The target is cytochrome oxidase complex assembly protein 1 from Chironomini, or possibly one domain of it.

Target sequence: MISNRALWKTSVYIAIGGMTSVMIMRSILKDRVRKTEYYREAFKKLRAHEGAQFLLGEPIKEAGFDIGKPNYADAKEAYFEIGVKGPKNIGKMYFWAVSENEKWTIDRLELELRNDDKRLAIVKKAHDAEVVKNE

Starting minibinder: QEEERERLEELLREFIAVSRAAREAFLRGPESDPAGLHKLIELHEAYEEATEELFKPALKLAESQ

This is the structural model for those sequences.
Amino acid sequence: MISNRALWKTSVYIAIGGMTSVMIMRSILKDRVRKTEYYREAFKKLRAHEGAQFLLGEPIKEAGFDIGKPNYADAKEAYFEIGVKGPKNIGKMYFWAVSENEKWTIDRLELELRNDDKRLAIVKKAHDAEVVKNE
Amino acid sequence: QEEERERLEELLREFIAVSRAAREAFLRGPESDPAGLHKLIELHEAYEEATEELFKPALKLAESQ
């Protein structure tokens, strides 16, 4: 049995080491997301879009993202909020990806600039594009 | 006191269990696998929570000295 002084000191050291490990794990997870097909496809579509090019300027780069909620990925679908930037502006890209026959496609992609609450639709669902005119 | 010590010991055991699970998953998880990514995100969040929960009881025990 260890003393109360030793116990709390050891616990603090473990917690500090744990926080360091959390930072490393977060970095590893972000790198794994960046290697996914849906992350690469989302940036491909964003960089090819003339409106996004005009608003952000070129080159369009990632400006970071969090790994936790609301971001989500499983075998069938993925949703991510990714910071994006260019020489003209900074913003956030929102994308919804779906997997079909182990091939990922971007179902919906939107760009939001930091100082503007309007979102630019870059990729729209085929269903929404035919049915809904007023968004 | 004794209650604070017992709580801290319980949280340390929980942390060790979560830490082992997280380490095994991160070292052997499939790269670029979206299904595996979901599990890794969940383990990362559990590890973070377990780590953060150690601070308060440890500080309370220190204050009682």

Every structure here is predicted, and every binding outcome is computed from its interface rather than measured.

What happens in the first round with F55→L, where the binder's second helix rests on target A15 and M19?

Prediction: Predicted binding is essentially unchanged, and the starting design remains the parent, the best design so far. Leucine keeps A15 but loses M19, suggesting that this contact is dispensable.

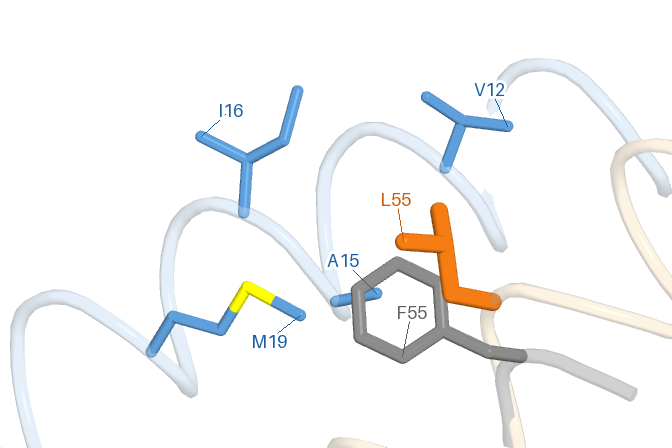
F55→L near target A15 and M19, with the old side chain gray, the new one orange and target residues blue. Here and below, any dashes link polar atoms that lie close in one sampled model; the discussion ignores those that don't recur across predictions.

What about E31→Y, at a binder loop position with no steady target contact?

Prediction: It scores below the parent and is dropped. The complex is too uncertain to interpret, and the old contacts offer no explanation.

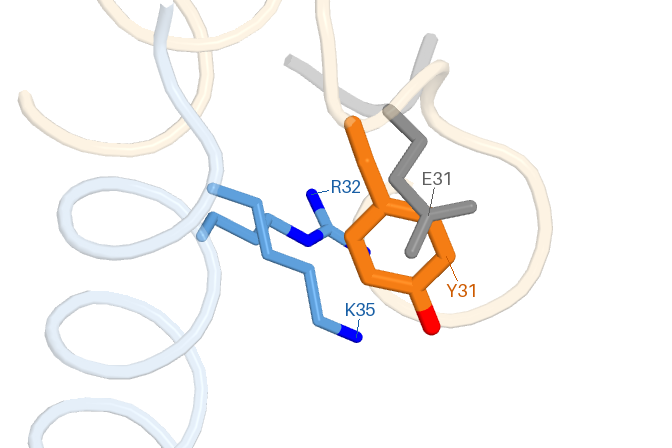
E31→Y near target R32 and K35.

Binder L37 lies against target R32 and V33. How does L37→F fare?

Prediction: Predicted affinity falls sharply, and no reliable binding mode emerges. The ring may be too bulky for the space leucine occupies.

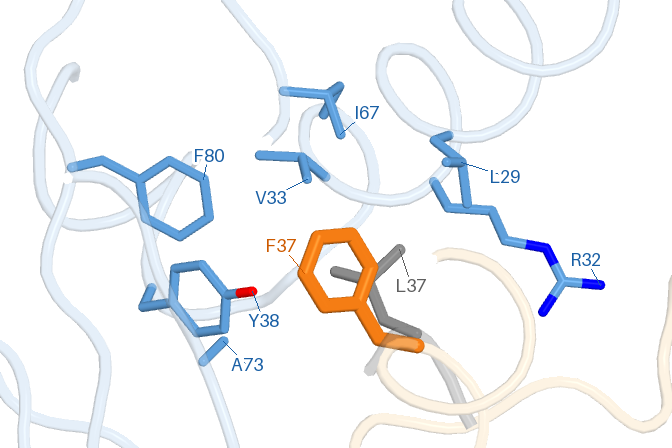
L37→F among target L29, R32, V33 and I67.

Binder R5 hydrogen-bonds to target N4 and the I2 backbone, F26 covers target M25, I28 and L29, and L61 meets target N4, L7 and W8. What do R5→V, F26→I and L61→M do together?

Prediction: They are expected to hurt, and the binder's placement becomes uncertain. Valine cannot make arginine's side-chain hydrogen bonds, but any of the three could be responsible.

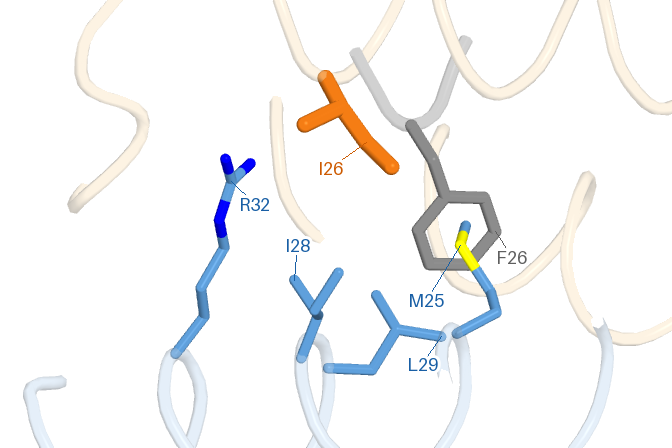
F26→I beside target M25, I28, L29 and R32.

Does E9→D matter, where the binder's first helix touches target L7?

Prediction: Predicted binding is reduced, with no dependable structure to inspect. Aspartate keeps the charge, so its shorter reach or weaker helix preference may be the cause.

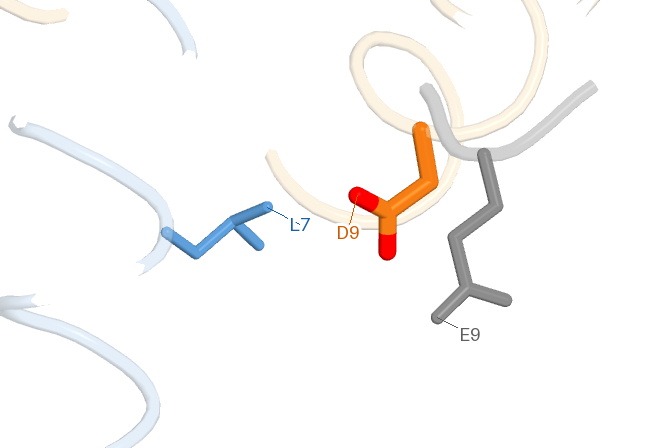
E9→D beside target L7.

Binder A22 grazes target M25, H44 sits among target V22, M25, R26 and L29, and Q65 touches target W8. What follows from A22→V, H44→R and Q65→G?

Prediction: The trio scores below the parent and has no clear placement. A positive charge beside target R26 could be unfavorable, though this round does not isolate it.

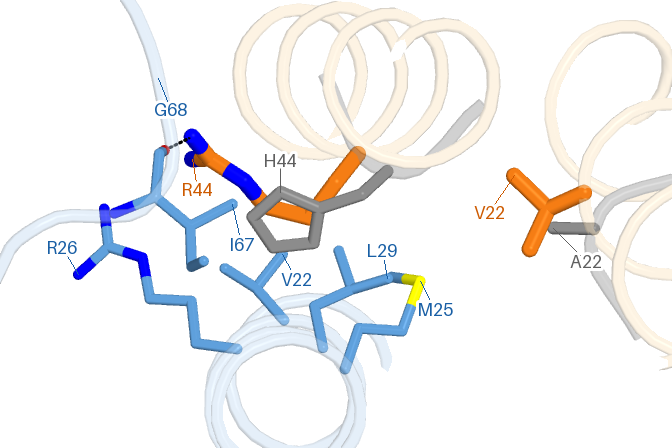
H44→R and A22→V near target V22, M25, R26 and L29.

And Q65→R alone, at the binder's last residue, next to target W8?

Prediction: It is predicted to be harmful. The new contacts cannot be trusted, so the reason stays open.

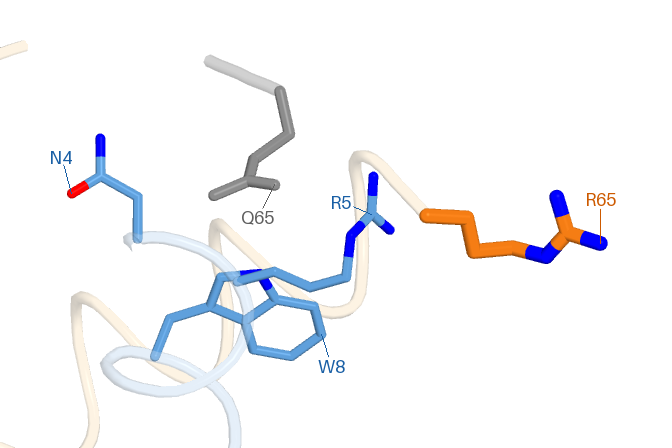
Q65→R, overlaid on the parent's pose, near target N4, R5 and W8.

Binder H38 contacts target loop residues Y72 and D74. What does H38→F bring?

Prediction: Predicted affinity falls, and the arrangement is unresolved. A larger rigid ring may fit this loop poorly.

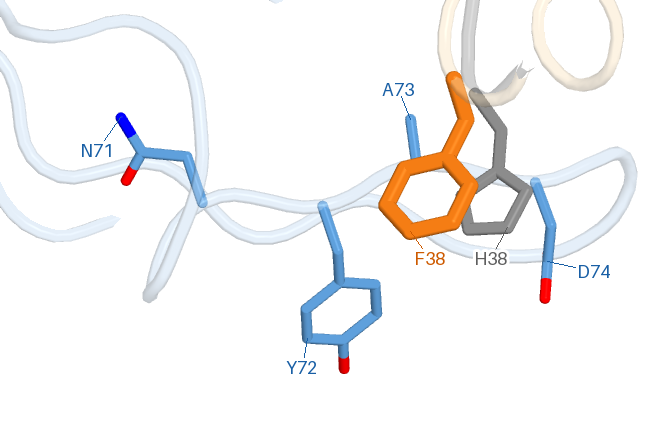
H38→F beside target Y72 and D74.

Suppose H38→Y, at that same loop, comes with P34→K and T51→Y. Binder P34 touches target Y38 and W104, while T51 faces target A15, G18 and M19. What then?

Prediction: Predicted binding is greatly reduced, with no convincing complex. Tyrosine at position 51 might crowd the closely apposed helices, but the three effects cannot be separated.

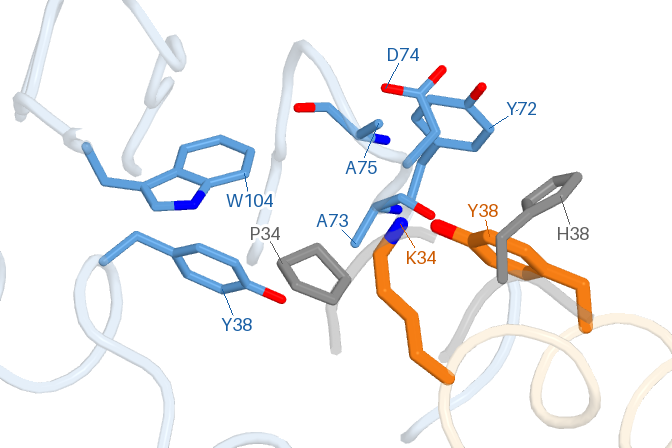
H38→Y and P34→K, overlaid on the parent's pose, near target Y38, Y72, D74 and W104.

Binder L12 leans on target S11. How about L12→Y?

Prediction: It scores far below the parent. The model cannot place it reliably, though a large ring plausibly has too little room against the target helix.

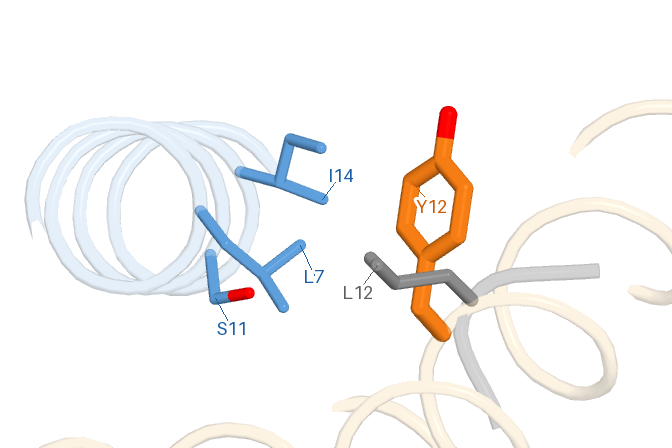
L12→Y near target L7, S11 and I14.

What does H44→L do on its own, facing target V22, M25, R26 and L29?

Prediction: Predicted affinity rises greatly, and this becomes the parent. Leucine touches V22, M25 and R26, while binder P30 gains a contact with target R32 and binder L40 loses one. The patch is largely nonpolar, so leucine probably suits it better than a polar histidine ring.

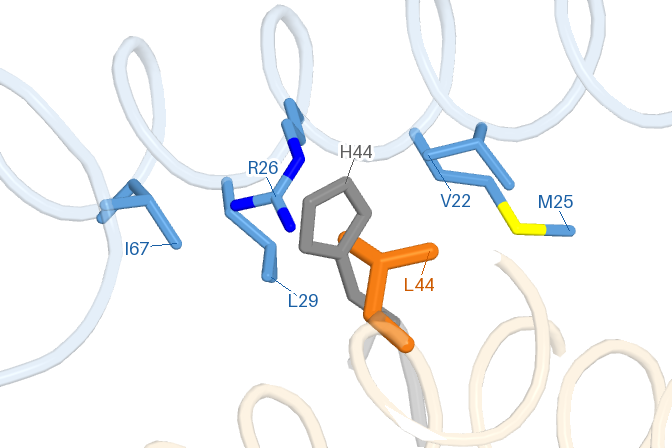
H44→L among target V22, M25, R26 and L29.

With L44 in place, what comes of R5→Y, F26→L and A58→H? Binder R5 bonds to target I2 and N4, F26 covers target M25, I28 and L29, and A58 meets target W8.

Prediction: The set is expected to hurt badly and yields no trustworthy structure. Lost hydrogen bonds, a lost ring and crowding at W8 are all candidates.

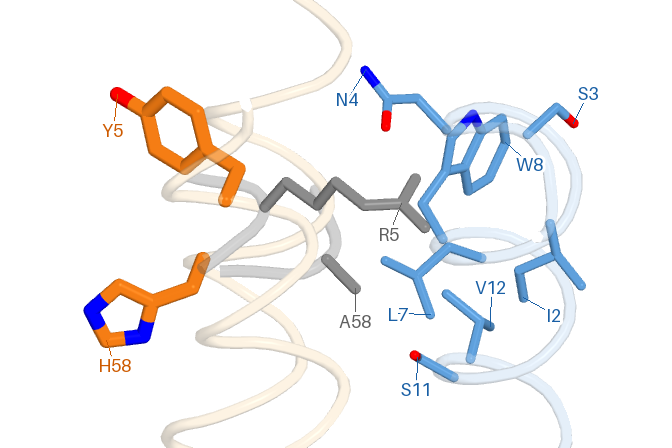
R5→Y and A58→H, overlaid on the parent's pose, near target I2, N4, L7 and W8.

What if R5→M, at those same hydrogen bonds, joins L40→A and L44→Q? Binder L40 touches target L29, and L44 touches target V22, M25 and R26.

Prediction: Predicted affinity falls steeply, leaving the binding mode in doubt. Removing two leucines may weaken the nonpolar center, although losing R5 could also contribute.

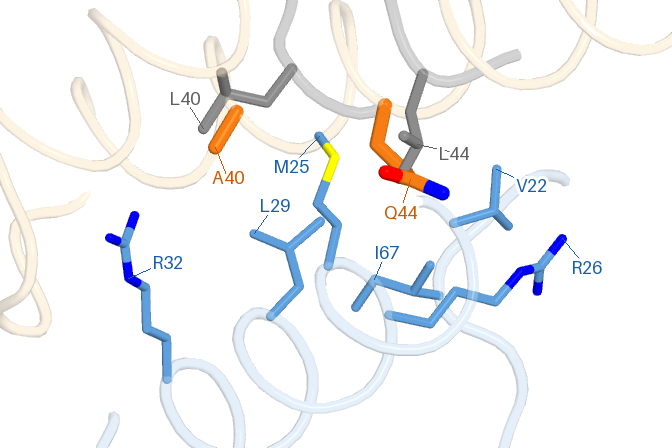
L44→Q and L40→A near target V22, M25, R26 and L29.

Binder R23 only brushes target M25. Does R23→Q make a difference?

Prediction: It is predicted to be harmless, but is not kept. Glutamine settles against M25 and binder Y47 gains a hydrogen bond to target S21, while binder P30 loses target R32. These shifts may be minor or may offset each other.

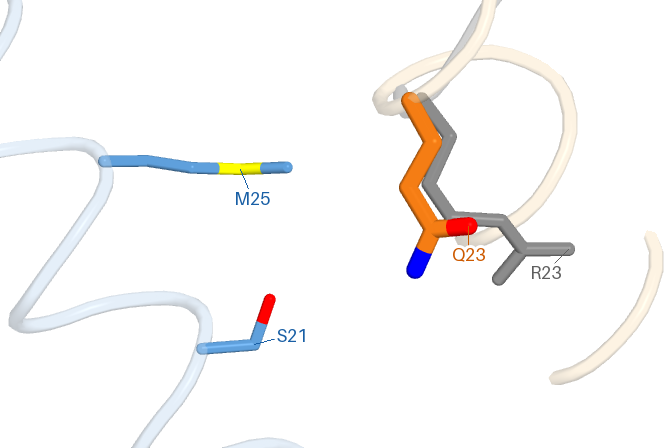
R23→Q near target S21 and M25.

Binder Y47 spans target G18, S21, V22 and M25. What is the effect of Y47→W?

Prediction: The variant scores far below the parent. Tryptophan keeps the other contacts but loses G18, and binder P30 leaves target R32. In this parent, the larger ring may sit poorly over the glycine.

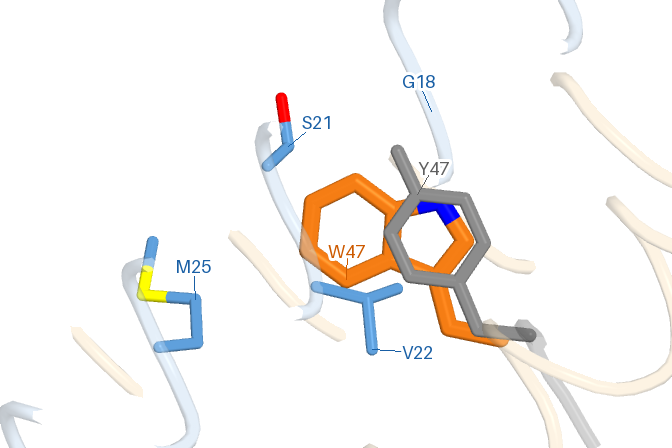
Y47→W against target G18, S21, V22 and M25.

What about A58→V, where the binder's alanine meets target W8?

Prediction: It is predicted to be very harmful, and no firm placement results. A branched side chain may not fit so close to the tryptophan.

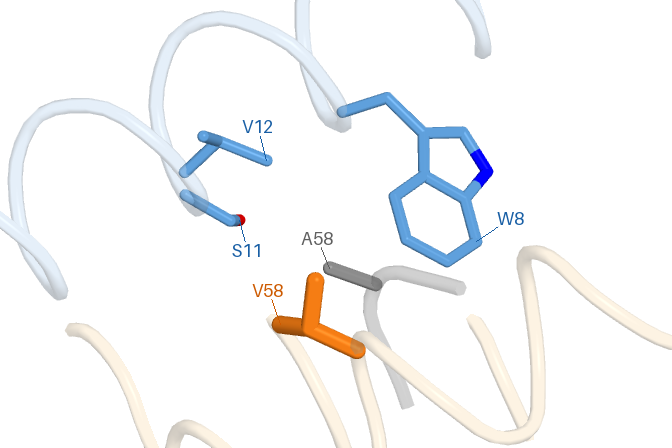
A58→V near target W8, S11 and V12.

Binder G29 skims target R32, H38 touches target Y72, and T51 faces target A15, G18 and M19. How do G29→S, H38→M and T51→S fare?

Prediction: Predicted binding is improved, and all three pass into the parent. S29 still skims R32, M38 keeps Y72, and S51 keeps G18 and M19, while binder L44 trades target V22 for L29. A flexible methionine or a smaller residue at 51 may ease the fit, but no single mutation can take the credit.

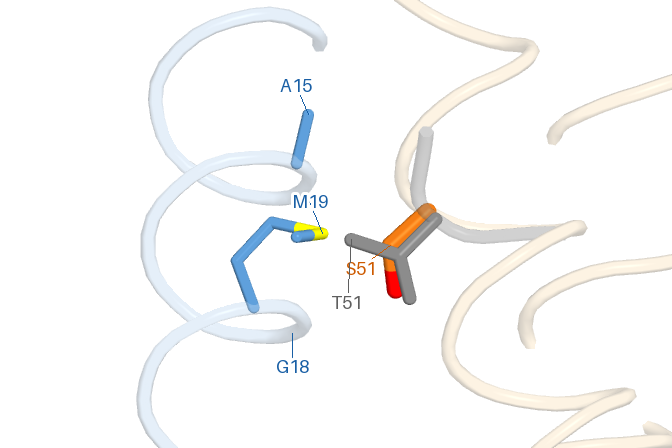
T51→S beside target A15, G18 and M19.

Binder E31 now lies against target R32 and forms a salt bridge with target K35. What does E31→P do?

Prediction: Predicted binding is about unchanged, and the parent stays. Proline has no salt bridge and hardly reaches R32, so either those contacts add little or a stiffer loop compensates.

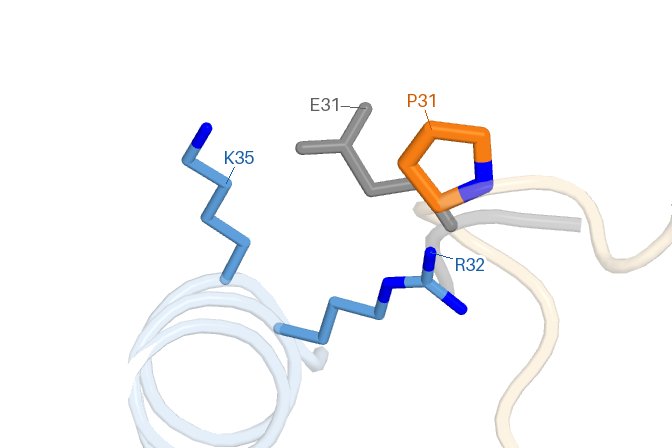
E31→P near target R32 and K35.

Binder E6 has no steady partner, I41 touches target I67 and G68, and Y47 still spans target G18, S21, V22 and M25. What happens with E6→R, I41→D and Y47→W?

Prediction: The combination scores level with the parent and is not adopted. R6 finds no steady partner either, D41 keeps I67, and W47 this time retains G18. The smaller S51 nearby might make room for tryptophan, though the other mutations could also explain the difference.

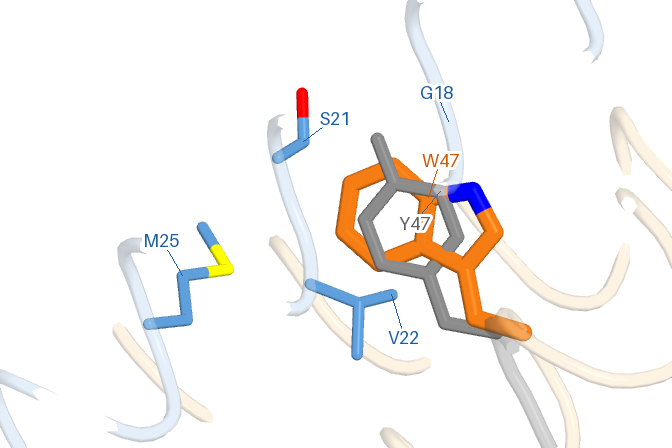
Y47→W beside target G18, S21, V22 and M25.

The best design carries G29→S, H38→M, H44→L and T51→S. It scores far above the start, and its interface is predicted with confidence.

Final sequence: QEEERERLEELLREFIAVSRAAREAFLRSPESDPAGLMKLIELLEAYEEASEELFKPALKLAESQ

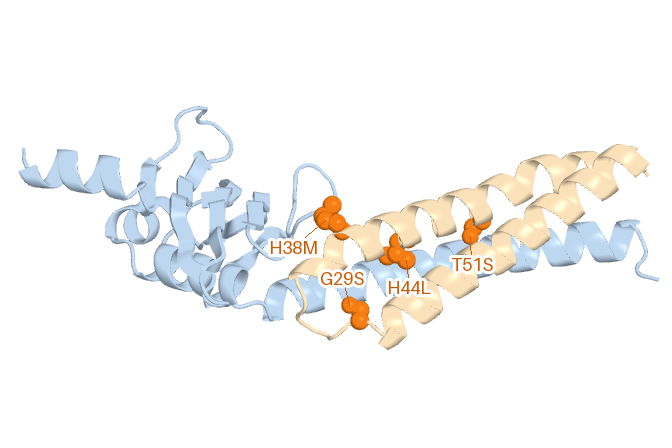
The final complex, with the target pale blue, the binder pale orange and the mutated side chains as orange spheres.

So what does this target want? The predictions favor a nonpolar face along its long helix, most clearly leucine at binder position 44, beside target M25, R26 and L29. Binder F26, L40 and Y47 surround that center, and E48 pairs with target R26. At one end, binder R5 supplies hydrogen bonds while A58 and L61 meet target W8. At the other, binder P34 and I41 reach target W104 and I67. Methionine at 38 and serine at 29 and 51 are favored as a set.

The predictions disfavor extra bulk at several binder positions: an aromatic ring in place of L12 or L37, phenylalanine at 38, or valine at 58. E9→D, E31→Y and Q65→R are also expected to hurt, as is every tested combination that replaces R5 or puts arginine or glutamine at 44. Tyrosine is the safer choice at 47, since tryptophan's predicted effect depends on the rest of the design.